# Side-chain choices for a minibinder against a tRNA-modifying enzyme

This site on a gammaproteobacterial tRNA-uridine aminocarboxypropyltransferase poses a mixed chemical problem. A helix presents aromatic rings beside positive charges, while neighbouring loops expose polar backbone among hydrophobic side chains. All structures and outcomes here are computed, and none has been tested experimentally.

Target sequence: MPDNTSSSSMNTTDQSRDNTKRRVCQHCLKPEKACICRFFTDIDNEMPVVILQHPTEVKQSKASVPLLSGSLKHSTVIVGENFDQSAQFNDILQTYGDKVRLLYPGESATIIDENYRKHLDGEDLTEYCLVLLDGTWKKVYRMFMLSTCLRELSMVALPQGFVSQYQIRKTRKDNAFSTLEACGYALSLLEGSSEKYQPLLASFADFNQFHQRFVPTHK

Starting binder, 67 residues in four helices: NKEEMEELLEYILNLYRFGNGEKAREIFKSFSEEDKKEFEEVFRELIKELGPSESFYDRFMSILKKR

Folding the sequences together gives this model.
């Protein structure tokens, strides 16, 4: 297996009209040599997930969203910055109504603690939708401020200090957390099932090691 | 320098965003007084750039300074 993948297509003489020269995995759509499907965990999440991804994150070689969306049975990725005019996102809002929950620590956000989980007892979680924002803090804040439809959603936030129980290994040069980790923790809390999402988090650790070993040669 | 402080601000903000506010507080409290002042200046500049969110700045700084 190649070390650390941080690939991008170079400025190439590759002819897109010919397109037979580049082999991609039909499943994850990465080049075959950088295929990440082996990291996918087949998790039947109860609460459907929608990932709103900043456009600048789409081509990042270390992006966790492809692993997350490939691992969850019920997920959708929508790329954009302003979601007020996204037909796809508006359809989701229409489908789930007042059972949409935005994972964002706004002032009015409800903490996903044991009391919150108990309020979900007896609810059909398949009727809910968890929305995530993918990007740096600045980009995510911008998406939130540009999108009236996001600011009108019921918001939930991870409990402060919760992460210390999961012993996440992060350095200052890496992201503090990824969208995948936030999703795994949120679903664990919302569904009351931390063991169900452990394979996702373990696979993410392996995924990160795979990328740390690969030296990028792109521009 | 300012670039390093901007990266550190992003890291600290994401720690809080993803439920690890205790670590964010630890890091902030480990700053020298000079670095705390620079952090606050850089954070104020970022908030001004992104638009009015004075309550977020105050709320977040209160979290970092707690205790």
């Amino acid at each position: 297996m190649p070390d650390n993948t941080s690939s991008s297509s170079m400025n190439t003489t590759d002819q897109s009209r010919d397109n037979t020269k580049r082999r991609v995995c039909q499943h994850c759509l990465k080049p075959e040599k950088a295929c990440i499907c082996r990291f996918f965990t087949d998790i039947d999440n109860e609460m459907p997930v929608v990932i709103l991804q900043h456009p600048t994150e789409v081509k990042q070689s270390k992006a966790s969203v492809p692993l997350l969306s490939g691992s969850l049975k019920h997920s959708t990725v929508i790329v954009g910055e302003n979601f007020d005019q996204s037909a796809q996102f508006n359809d989701i809002l229409q489908t789930y109504g007042d059972k949409v929950r935005l994972l964002y620590p706004g002032e009015s956000a409800t903490i996903i603690d044991e009391n919150y989980r108990k309020h979900l007892d007896g609810e059909d979680l398949t009727e809910y939708c968890l929305v995530l924002l993918d990007g740096t803090w600045k980009k995510v804040y911008r998406m939130f401020m540009l999108s009236t439809c996001l600011r009108e959603l019921s918001m939930v936030a991870l409990p402060q200090g919760f992460v210390s129980q999961y012993q996440i290994r992060k350095t200052r040069k890496d992201n503090a957390f990824s969208t995948l980790e936030a999703c795994g923790y949120a679903l664990s809390l919302l569904e009351g099932s931390s063991e169900k999402y452990q394979p996702l988090l373990a696979s993410f650790a392996d995924f990160n090691q795979f990328h740390q070993r690969f030296v990028p040669t792109h521009k | 320098n300012k670039e390093e402080m901007e990266e550190l601000l992003e890291y600290i903000l994401n720690l809080y965003r993803f439920g690890n506010g205790e670590k964010a507080r630890e890091i902030f409290k480990s700053f020298s007084e000079e670095d705390k002042k620079e952090f606050e200046e850089v954070f104020r500049e970022l908030i001004k750039e992104l638009g009015p969110s004075e309550s977020f700045y105050d709320r977040f700084m209160s979290i970092l300074k707690k205790r």

Each mutant is compared with the baseline, the best design so far.

## R17K

Binder Arg17, in helix 1, rests against target Pro105 and Val140 and hydrogen-bonds to the backbone of Leu133 and Gly135. Carrying R17K, the binder is predicted to be far weaker than the baseline. No reliable binding position emerges. Lysine keeps the charge, so arginine's reach and branched hydrogen-bonding group probably matter.

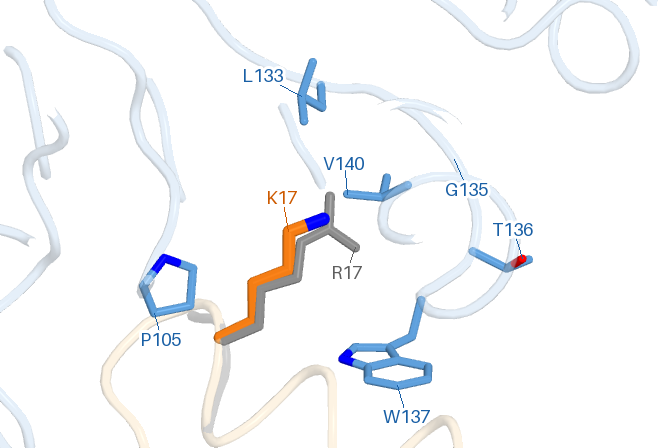
R17K, with the old side chain gray, the new one orange and target residues, including Pro105, Leu133 and Gly135, blue. Each close-up shows one of several predicted models, with close polar atoms joined by dashes; the text goes by what most predictions agree on, which may be fewer bonds.

## F18V

Binder Phe18, in helix 1, lies against target Ser178 and Ala182. The F18V mutant looks like a step backward in the prediction. Valine touches target Phe177 instead, and binder Arg17 loses its bond to target Leu133, suggesting that the smaller side chain seats the helix differently.

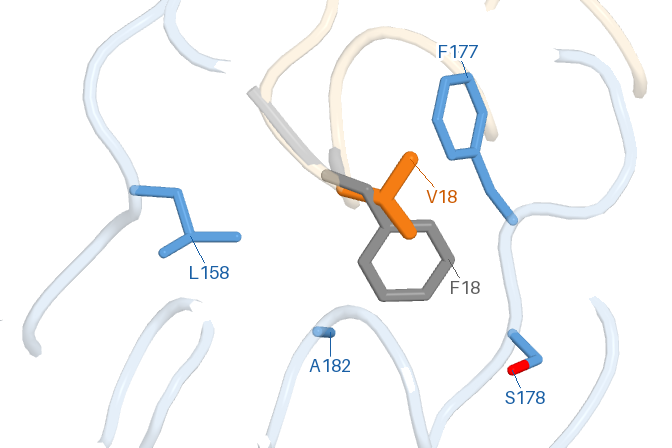
F18V beside target Phe177, Ser178 and Ala182.

## R17Y

This change puts a ring in place of binder Arg17, which bonds to target Leu133 and Gly135. Per the model, binding after R17Y moves downward. Tyrosine contacts target Tyr104 and Pro105 but makes neither backbone bond, so its packing seems to compensate only partly.

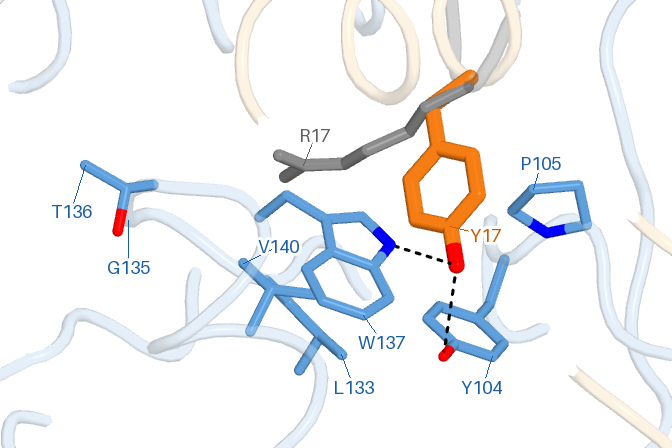
R17Y with target Tyr104, Pro105, Leu133 and Gly135.

## G19T

Binder Gly19, in the loop after helix 1, forms a backbone-to-backbone hydrogen bond with target Gly161. With G19T, the binder is expected to be much weaker, and it cannot be placed with confidence. A branched side chain may crowd the turn or disfavor its backbone angles.

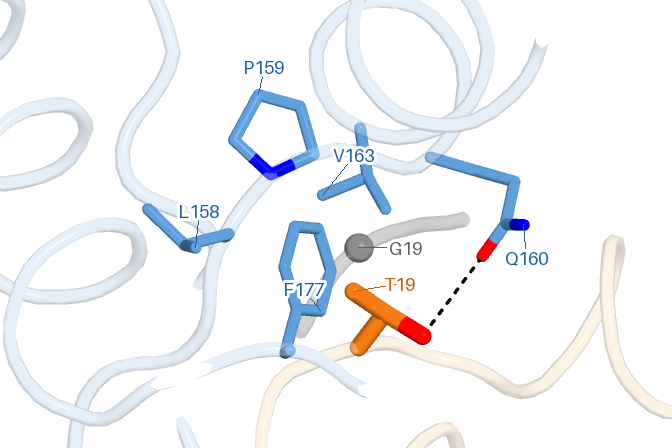
G19T near target Pro159, Gln160 and Val163.

## R17I, G19T and G21T

Binder Arg17 and Gly19 bond to target backbone, while the backbone of Gly21, in helix 2, bonds to target Gln160. As modelled, this mutant looks like a large setback, with no dependable complex. G19T was already damaging alone, so the effects of the other changes are unclear.

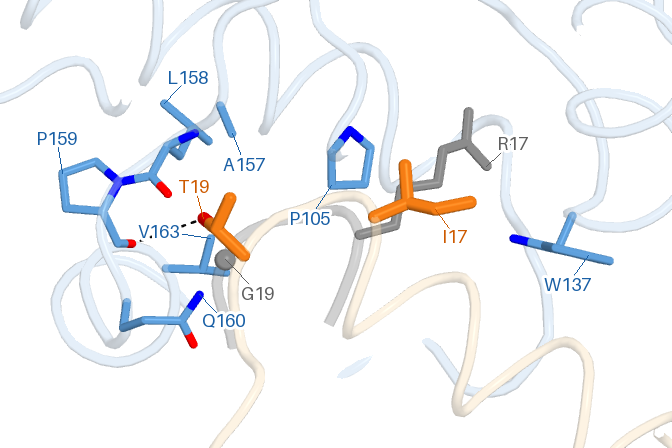
G19T and R17I with target Pro105, Trp137 and Gln160.

## E10R, Y11F and L46I

Binder Glu10 touches target Thr136 and Trp137 and bonds to the latter's backbone. Binder Tyr11 meets target Arg172, and binder Leu46, in helix 3, meets target Trp137 and Lys138. Computed binding falls sharply after these changes, leaving the placement uncertain. Reversing a charge near a basic surface is a plausible cause, but no change is isolated.

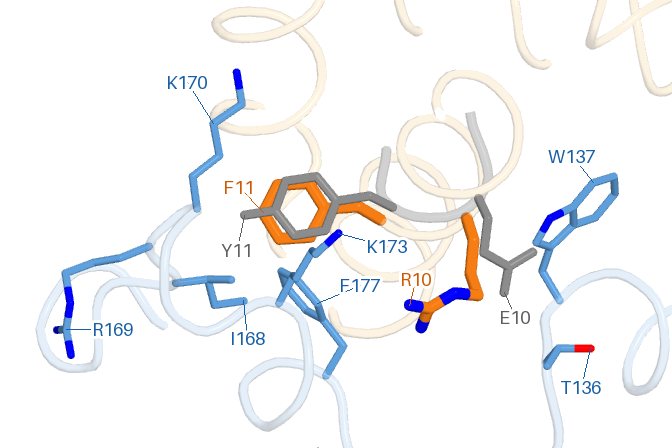
Y11F and E10R among target Thr136, Trp137, Arg169 and Lys173.

## L13Y

Binder Leu13, in helix 1, leans on target Trp137. Carrying L13Y, the binder is predicted to be weaker. Tyrosine keeps that contact, binder Leu9 joins it, and binder Tyr11 and Asn14 reach target Phe177. These added contacts do not explain the decline.

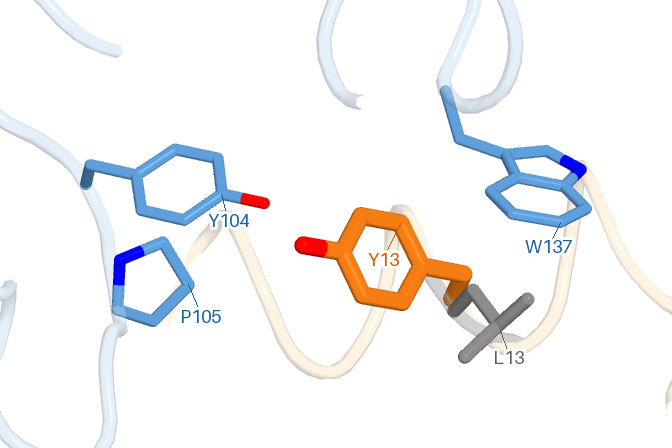
L13Y beside target Tyr104, Pro105 and Trp137.

## F18A, G19A and I47K

Binder Phe18 contacts target Ser178 and Ala182, binder Gly19 bonds to target Gly161, and binder Ile47 grazes target Trp137. The mutant looks far worse in the prediction and has no trustworthy bound arrangement. Lost ring packing, a restricted turn and a new charge could each contribute.

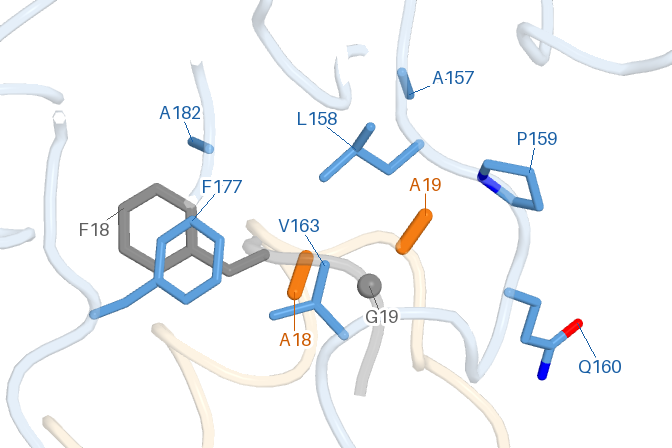
G19A and F18A with target Gln160, Phe177 and Ala182.

## N14A, L50K and F56K

Binder Asn14 and Phe56 touch target Trp137, while binder Leu50 rests on target Lys138 and Tyr141. Per the model, binding drops steeply, and no convincing complex forms. Lysines probably suit this aromatic, basic patch poorly, though their effect cannot be separated from that of N14A.

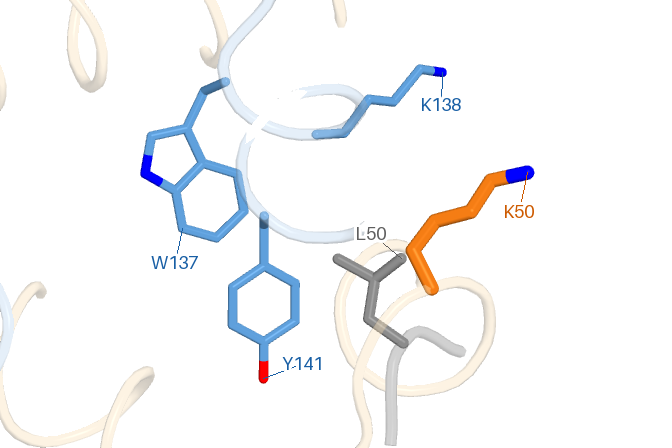
L50K beside target Trp137, Lys138 and Tyr141.

## E10D

Binder Glu10, in helix 1, lies against target Thr136 and Trp137 and bonds to the Trp137 backbone. With E10D, the binder is predicted to be stronger, and it becomes the baseline.

Aspartate keeps the backbone bond, and both it and binder Asn14 gain hydrogen bonds to target Asn175. Binder Phe43 reaches target Trp137, while binder Tyr11 and Ser53 lose target Arg172 and Tyr141, respectively. The shorter acid may hold the same backbone bond with less flexibility to give up.

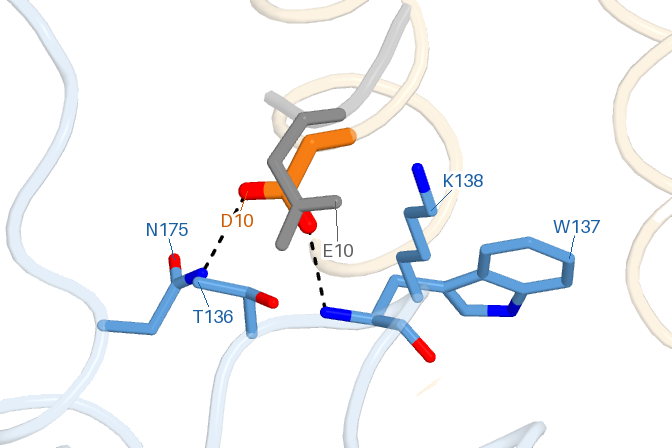
E10D with target Thr136, Trp137 and Asn175.

## L13I, Y16N and R59W

Binder Leu13 touches target Trp137, and binder Tyr16 spans target Pro105 and Gln160. Binder Arg59, in helix 4, bonds to target Pro105's backbone and touches Glu107. As modelled, this mutant looks like a step backward.

Binder Ile13 keeps its contact, Asn16 trades packing for another hydrogen bond to target Gln160, and binder Trp59 covers target Pro105 through Glu107 without the backbone bond. Binder Asn14 also loses target Trp137 and Asn175. Any of these losses could contribute.

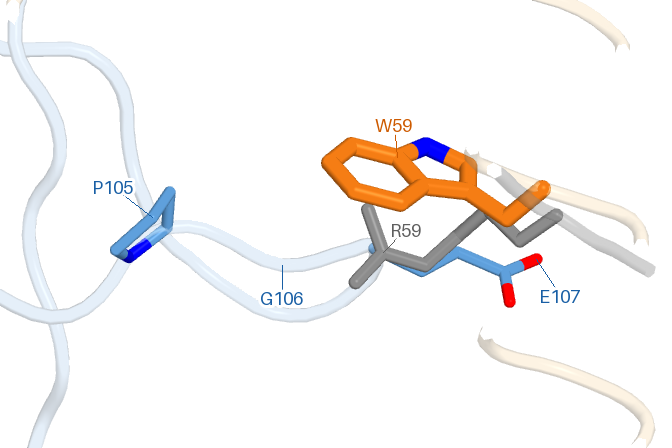
R59W beside target Pro105, Gly106 and Glu107.

## E49I

In this baseline, binder Glu49, in helix 3, only brushes target Lys138. Computed binding after E49I moves sharply upward, and the change is carried forward.

Isoleucine merely grazes target Arg142, so the benefit is probably indirect. Binder Glu6 gains a salt bridge to target Lys138, binder Phe18 meets target Phe177, and binder Gly51 bonds to target Tyr141. Removing the acid may let the helices settle differently. The bonds to target Asn175 disappear, suggesting that they are dispensable.

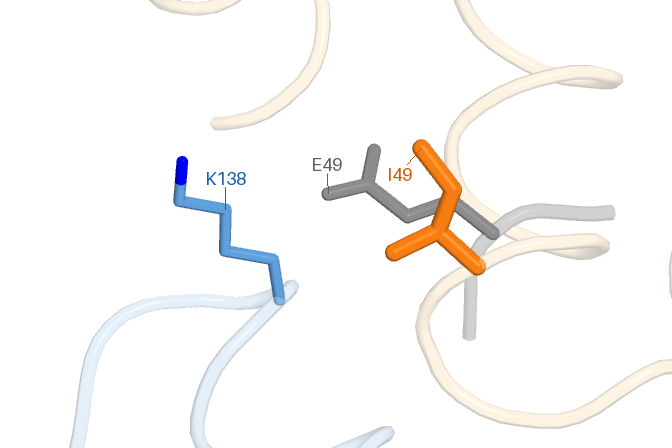
E49I near target Lys138.

## I47A

Binder Ile47, in helix 3, now sits against target Trp137 and Tyr141. Carrying I47A, the binder is expected to be far weaker. Alanine makes no lasting target contact, and although binder Leu50 reaches target Trp137, it apparently cannot replace the missing hydrophobic bulk.

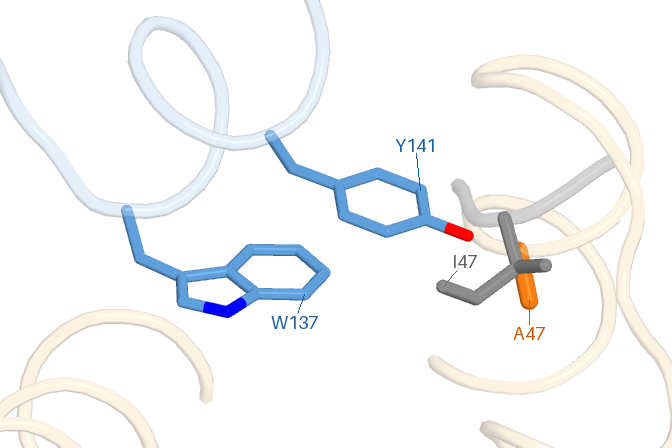
I47A beside target Trp137 and Tyr141.

## Y11K, G21A and E22D

Binder Tyr11 touches target Thr171. In helix 2, binder Gly21 bonds to target Gln160, and binder Glu22 skims target Gly161. The mutant looks like an improvement in the prediction and becomes the baseline.

Binder Ala21 keeps the backbone bond and adds packing against target Gln160, while binder Leu15 gains target Ala176. Binder Lys11 scarcely reaches target Asp174 and Asn175, and binder Asp22 has no persistent partner. The added methyl group may help, but the credit cannot be divided.

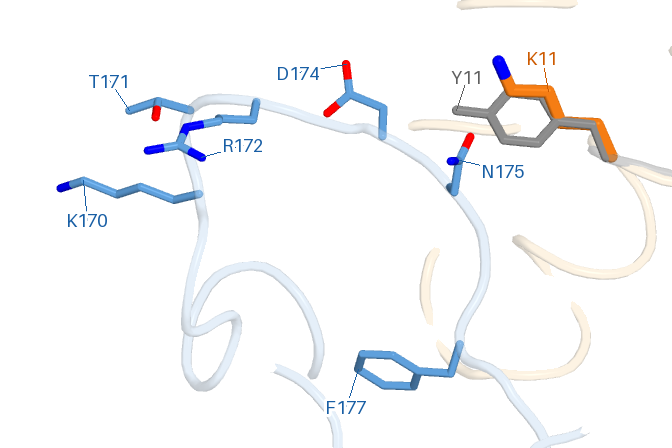
Y11K with target Thr171, Asp174 and Asn175.

## F18L, R59K and L64V

Binder Phe18 contacts target Phe177 and Ala182, binder Arg59 engages target Pro105 and Glu107, and binder Leu64 has no regular target contact. Per the model, binding moves far downward. Binder Leu18 still touches target Phe177 and Ala182 and adds Ser178, but neither binder Lys59 nor Val64 holds a contact. Losing either the ring or the arginine could be responsible.

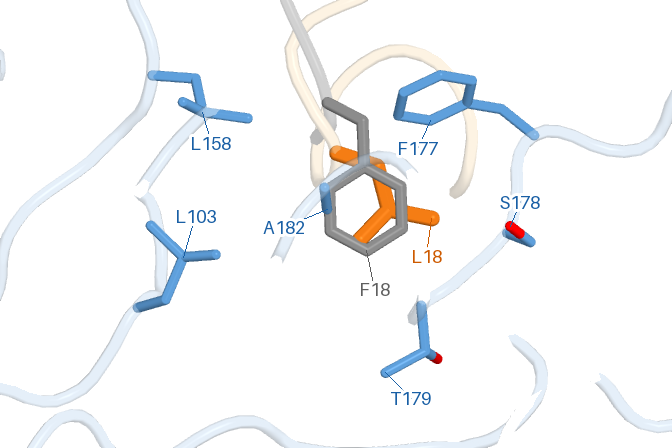
F18L, from the combined mutant, with target Phe177, Ser178 and Ala182.

## F18L

Here only binder Phe18 changes, at its contact with target Phe177 and Ala182. With F18L alone, the binder is predicted to be far weaker, so this change could account for the preceding decline. Leucine again touches target Phe177, Ser178 and Ala182, but binder Glu6 and Lys23 lose their salt bridges to target Lys138 and Asp174. The flat ring may help orient the whole binder.

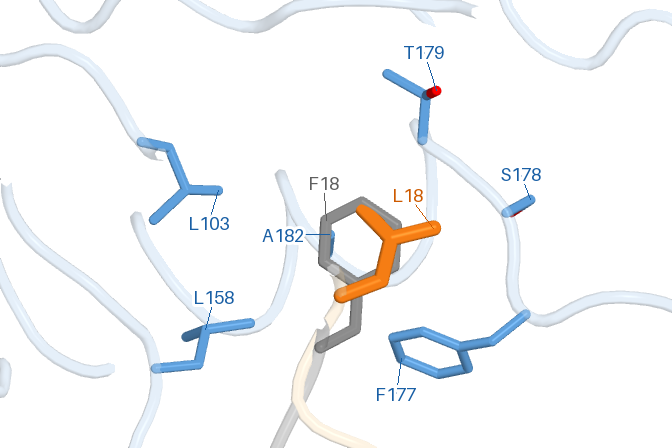
F18L alone among target Leu103, Leu158, Phe177 and Ala182.

## I49E

This change restores glutamate at binder Ile49, which lightly touches target Arg142. As modelled, the I49E mutant looks like a large step backward. Binder Glu49 forms a salt bridge with target Lys138 while binder Glu6 loses its own, and binder Leu15 loses target Ala176. The acids may compete for one lysine, with Glu49 favoring a poorer overall fit.

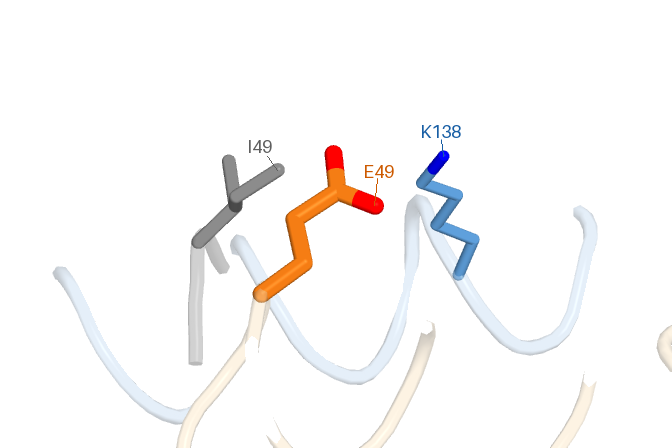
I49E near target Lys138.

## The design with E10D, Y11K, G21A, E22D and E49I

The best design carries these five changes. It has a confidently modelled interface and is predicted to bind far better than the start.

Final sequence: NKEEMEELLDKILNLYRFGNADKAREIFKSFSEEDKKEFEEVFRELIKILGPSESFYDRFMSILKKR

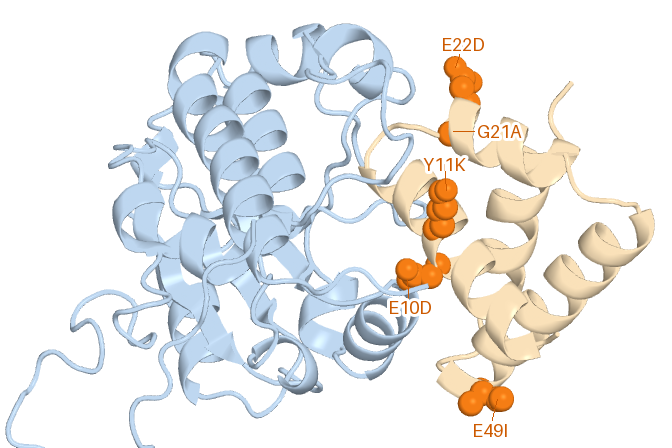
The final complex, with the target pale blue, the binder pale orange and side chains that differ from the start as orange spheres.

## What this target wants

The predictions favor hydrophobic packing around target Trp137 and Tyr141, supplied by binder Leu9, Leu13, Phe43, Ile47, Leu50 and Phe56. Position 47 appears to need bulk, while position 13 prefers leucine to tyrosine. Along the target's loops, they favor binder Arg17 for backbone hydrogen bonding, Phe18 for aromatic packing and Gly19 at the turn, with room for alanine at position 21.

Elsewhere on the binder, they favor the shorter acid at position 10 and isoleucine over glutamate at position 49. They argue against swapping Arg17 for lysine, shrinking Phe18, adding a branched side chain at position 19 and, less certainly, placing positive charges near target Trp137 and Lys138. An added contact or salt bridge is worth keeping only if the predicted interface benefits as a whole.